Reading an antibody interface one mutation at a time

The target is a coiled coil domain-containing protein from Pseudomonadota: MNDNTNASSNGNRNEFIDRMKERLDDLDEKIEELKQKGDKLEGEAKKEYENRLHDLREKRREAKRKLDDVQSASEEKWQQFKDEAEHAWNALGNSFNYFKSHFK

The starting binder is an antibody Fv: VH: EVQLVESGGGLVQPGGSLRLSCATSGFEFGYYAMSWVRQPPGKALEWLGFIRNESRDFTTEYSASVKGRFSISRDNSQSILYLQMNTLRAEDSATYYCARGIHSKKAMDYWGQGTSVTVSS VL: DIVMTQSPSSLAVSAGEKVTMSCKSSQSLFYSYKKRNALAWYQQKPGQSPKLLIYWASDRYSGVPDRFTGSGSGTDFTLTINGVQAEDLAVYYCKQGLSLYTFGGGTKLELK

The site is helical and highly charged. It includes target Glu22, Asp25, Asp26, Asp28, Glu29 and Glu32, alongside Lys21, Leu24, Ile31, Arg57, Arg60 and Lys64. Numbering runs sequentially along each chain, without an antibody scheme. All structures and binding effects here are computed, not measured. Each trial mutates the template, the best design so far.

Q: What does heavy-chain G26R do in CDR-H1?

A: Predicted binding is essentially unchanged, so the template stays. Like glycine, arginine only grazes target Glu32 and Gln36, and its charge finds no partner.

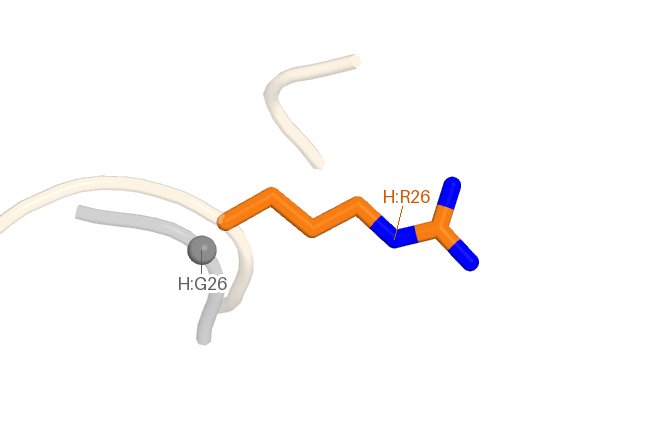
Heavy-chain G26R, with no target residue near enough to draw; close-ups show old side chains in gray, new ones in orange and target residues in blue. Here and below, any dashes link polar atoms that lie close in one sampled model; the text counts only contacts that most of the models share.

Q: What about heavy-chain S55T in CDR-H2?

A: It is expected to help and enters the template. Serine packs against target Leu24 and hydrogen-bonds to Asp25. Threonine keeps Leu24, adds packing against Lys21 and hydrogen-bonds to Arg60 instead. Its extra methyl probably improves the fit while preserving a hydroxyl.

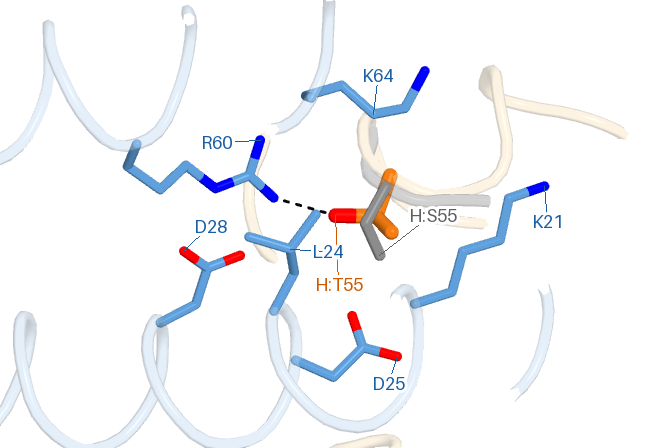
Heavy-chain S55T with target Lys21, Leu24, Asp25 and Arg60.

Q: How does heavy-chain H103I fare in CDR-H3?

A: It comes out behind in the prediction. Both residues lie against target Asp25, but isoleucine cannot make histidine's hydrogen bond to Glu22. A purely hydrophobic group seems ill suited to these acids.

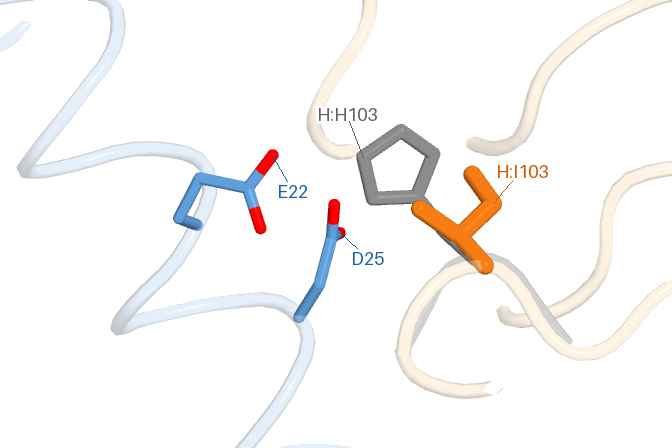
Heavy-chain H103I with target Glu22 and Asp25.

Q: What happens with heavy-chain T55I, R56T and K105R together?

A: This is a far poorer predicted binder, with no reliable placement on the target. The mutations remove Thr55's hydroxyl and the arginine that pairs with target Glu22 and Asp25, and alter Lys105, which pairs with Glu29. The blame cannot be apportioned.

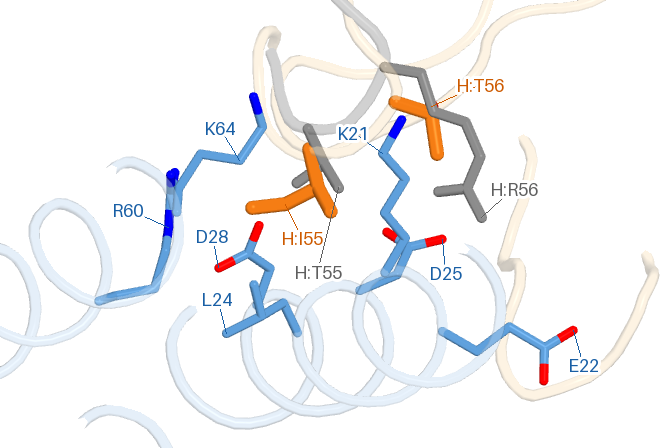
Heavy-chain T55I and R56T with target Lys21, Glu22, Asp25 and Arg60.

Q: What follows from heavy-chain Y31K in CDR-H1?

A: It is expected to hurt. Tyrosine rests against target Asp28, whereas lysine holds no lasting contact despite its complementary charge. Heavy-chain Glu54 also loses its salt bridge to target Arg60. A broad ring apparently serves better here than a flexible cation.

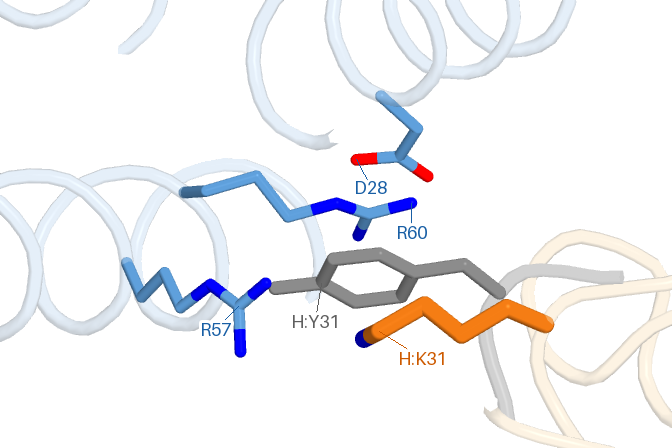
Heavy-chain Y31K with target Asp28, Arg57 and Arg60.

Q: And heavy-chain T55R?

A: It falls far behind in the prediction, and the model cannot settle on a complex. Threonine sits against target Lys21 and Leu24 and bonds to Arg60. Arginine is plausibly too long for that space and repelled by its positive neighbours.

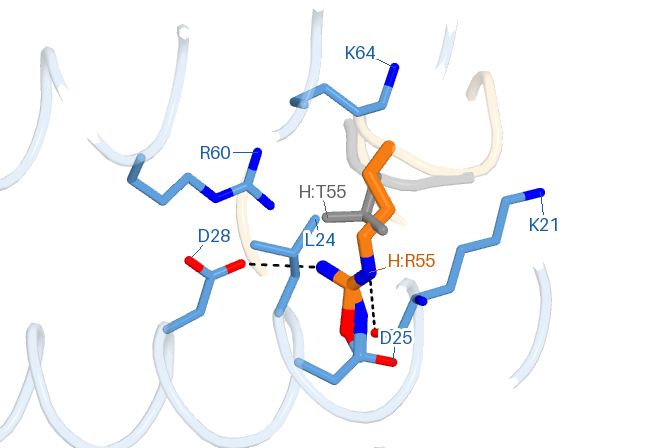
Heavy-chain T55R with target Lys21, Leu24, Arg60 and Lys64.

Q: What does heavy-chain Y32W do in CDR-H1?

A: The prediction stays level, and the template is unchanged. Tyrosine only brushes target Glu32, while tryptophan packs against Glu29 and Glu32. Heavy-chain Lys105 loses its salt bridge to Glu29, however, which may cancel the added packing.

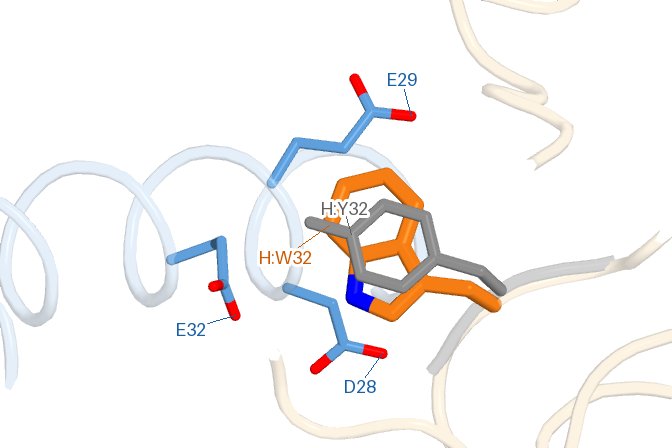
Heavy-chain Y32W with target Glu29 and Glu32.

Q: How do heavy-chain F27Y, T55R and D57Q fare together?

A: They are expected to hurt badly, and no dependable complex emerges. In the template, Phe27 skims target Glu32 and Asp57 pairs with Lys64. T55R alone has the same effect, so little can be learned about its companions.

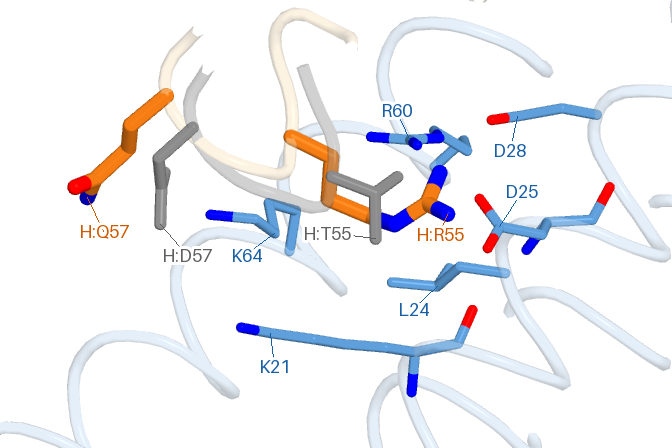
Heavy-chain T55R and D57Q laid onto the earlier design's pose, with target Lys21, Leu24, Arg60 and Lys64.

Q: What about heavy-chain E28Y with light-chain Y33R and K34R?

A: The combination comes out ahead in the prediction, and all three mutations are kept. Heavy-chain Glu28 hardly reaches target Glu32 and Arg57; tyrosine packs on Arg57 and makes a backbone hydrogen bond with Glu32.

In CDR-L1, light-chain Arg33 trades tyrosine's contacts with target Asp18 for salt bridges to Glu15 and Glu22. Light-chain Arg34 keeps lysine's bridge to Asp26 and adds Glu22, while heavy-chain Arg56 and His103 give up their bonds to Glu22. Packing and charge pairing may both contribute, but no mutation can be credited alone.

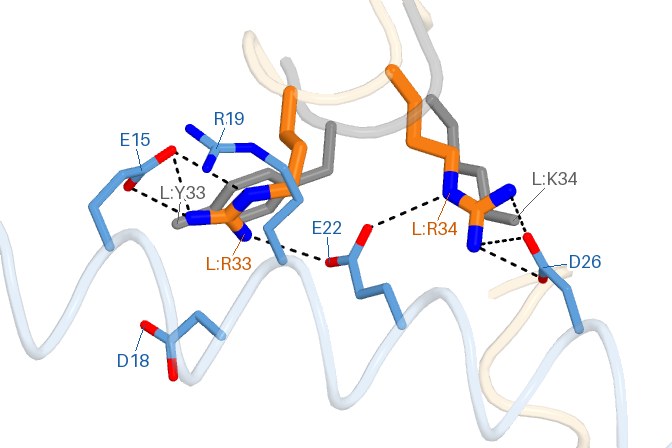
Light-chain Y33R and K34R with target Glu15, Asp18, Glu22 and Asp26.

Q: What is the effect of heavy-chain Y32M?

A: It gives a better predicted binder, which becomes the template. Methionine packs on target Glu32, which tyrosine only skims, and heavy-chain Tyr28 and Tyr31 gain packing against target Ile31, Lys35 and Arg60. Tryptophan also reaches Glu32 without benefit, so methionine's flexibility may matter by letting the loop settle.

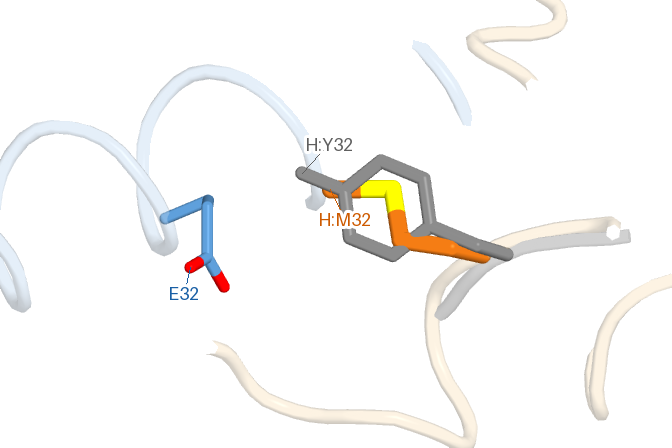
Heavy-chain Y32M with target Glu32.

Q: What does heavy-chain D57S do in CDR-H2?

A: It makes little predicted difference and is not kept. Aspartate pairs with target Lys64 but lies close to Asp68, while serine has no steady contact. Attraction and repulsion may disappear together.

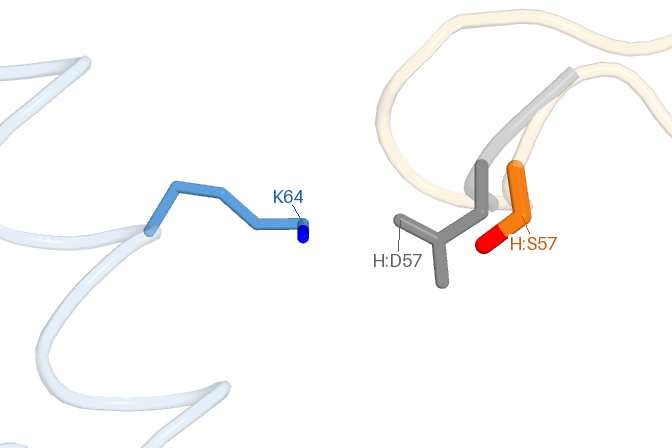
Heavy-chain D57S with target Lys64.

Q: How does light-chain R34W fare?

A: It trails the template in the prediction. Arginine bridges target Glu22 and Asp26, whereas tryptophan merely brushes Glu22. Heavy-chain Arg56 and His103 regain their bonds to Glu22, but that apparently cannot replace a positive charge here.

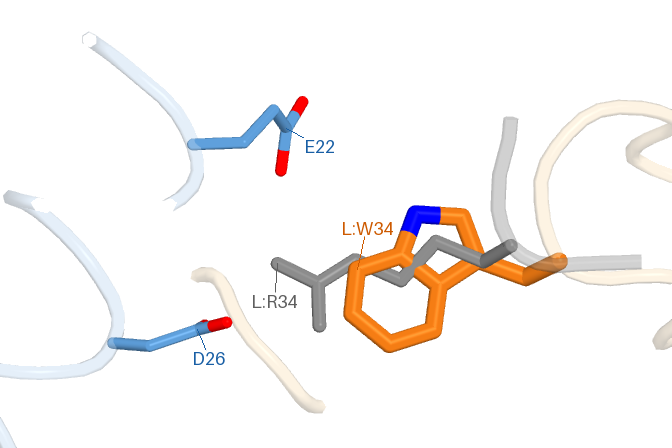
Light-chain R34W with target Glu22 and Asp26.

Q: And heavy-chain R56T on its own?

A: It is expected to hurt. Threonine still packs on target Lys21 but loses the salt bridge to Asp25, and heavy-chain Tyr28, Met32 and Ile102 each lose some packing. Arginine's charge and reach probably help seat the other loops.

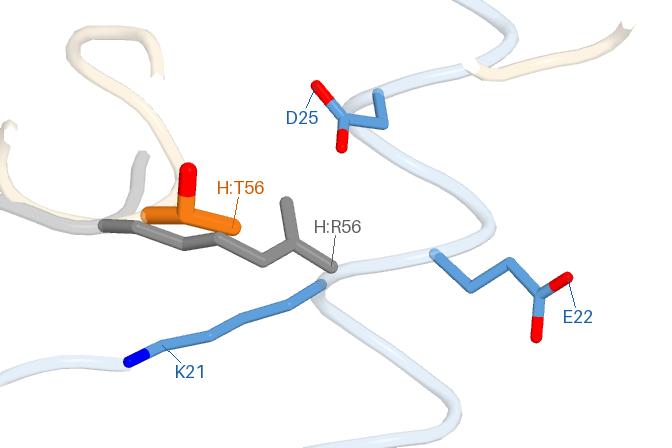
Heavy-chain R56T with target Lys21, Glu22 and Asp25.

Q: What happens with heavy-chain F27Y and Y31F plus light-chain R34H?

A: The result is a much poorer predicted binder. Heavy-chain Tyr27 gains packing on target Glu32 as Met32 loses it. Heavy-chain Phe31 keeps the ring contacts with target Asp28, Ile31 and Arg60 but cannot hydrogen-bond to Arg57. Light-chain His34, largely uncharged, loses both salt bridges. The lost polar bonds are likely culprits, though their shares are unknown.

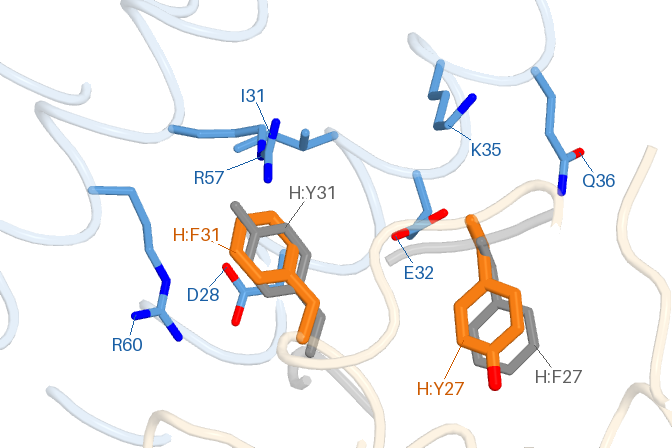
Heavy-chain Y31F and F27Y with target Asp28, Ile31, Glu32, Arg57 and Arg60.

Q: What does light-chain R33I do?

A: The prediction barely moves, so the template stands. Isoleucine keeps the packing on target Glu22 but drops the bridges to Glu15 and Glu22. Heavy-chain Arg56 pairs with Glu22 again and light-chain Arg34 contacts it more closely, perhaps compensating.

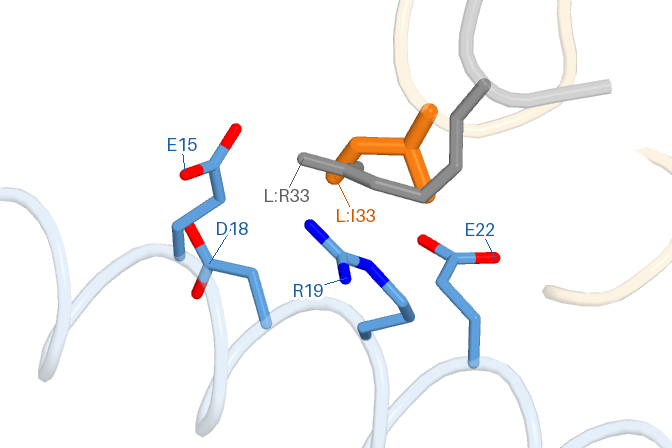
Light-chain R33I with target Glu15 and Glu22.

Q: What about heavy-chain F27W and S104L with light-chain R34L?

A: Together they come out far behind in the prediction. Heavy-chain Trp27 packs on target Glu32, which phenylalanine only grazes. Heavy-chain Leu104 exchanges serine's hydrogen bond to target Glu29 for packing against Asp25 and Asp26. Light-chain Leu34 loses both salt bridges and holds no contact. Hydrophobic bulk seems a poor substitute for polar partners, though the three effects cannot be separated.

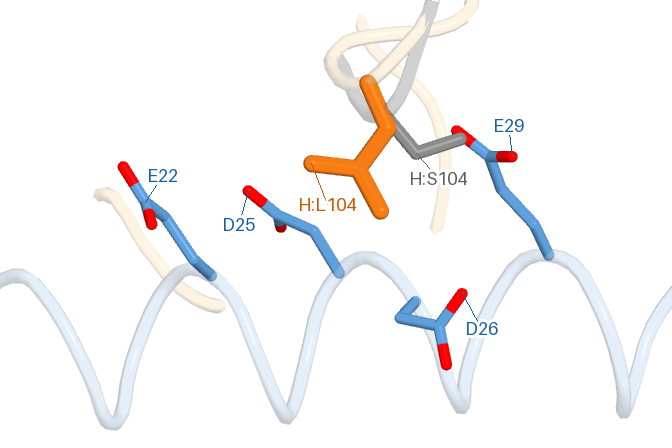
Heavy-chain S104L with target Asp25, Asp26 and Glu29.

The best design overall carries heavy-chain E28Y, Y32M and S55T with light-chain Y33R and K34R. It is a far better predicted binder than the start, with a confidently modelled interface.

Its sequence is: VH: EVQLVESGGGLVQPGGSLRLSCATSGFYFGYMAMSWVRQPPGKALEWLGFIRNETRDFTTEYSASVKGRFSISRDNSQSILYLQMNTLRAEDSATYYCARGIHSKKAMDYWGQGTSVTVSS VL: DIVMTQSPSSLAVSAGEKVTMSCKSSQSLFYSRRKRNALAWYQQKPGQSPKLLIYWASDRYSGVPDRFTGSGSGTDFTLTINGVQAEDLAVYYCKQGLSLYTFGGGTKLELK

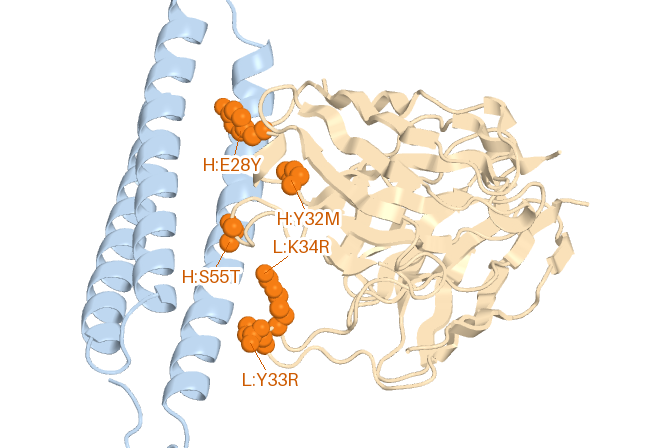
The final complex, with the target pale blue, the binder pale orange and side chains that differ from the start as orange spheres.

The predictions favor a binder that meets this target's acids with well-placed positive and polar groups. Arginine suits heavy-chain position 56, facing target Asp25, and light-chain position 34, facing Glu22 and Asp26. Histidine is preferred to isoleucine at heavy-chain 103. In the final model, heavy-chain Ser104 and Lys105 also hold target Glu29, while Glu54 and Arg100 pair with Arg60 and Glu32, though none is tested alone.

For packing, the predictions favor a small, hydroxyl-bearing threonine at heavy-chain 55, tyrosine at 31 and flexible methionine at 32, with Tyr28 lying against target Ile31, Lys35 and Arg57. Heavy-chain 26 and 57 and light-chain 33 tolerate the replacements tried. The changes to avoid are arginine at heavy-chain 55, lysine at heavy-chain 31 and loss of the positive charge at heavy-chain 56 or light-chain 34.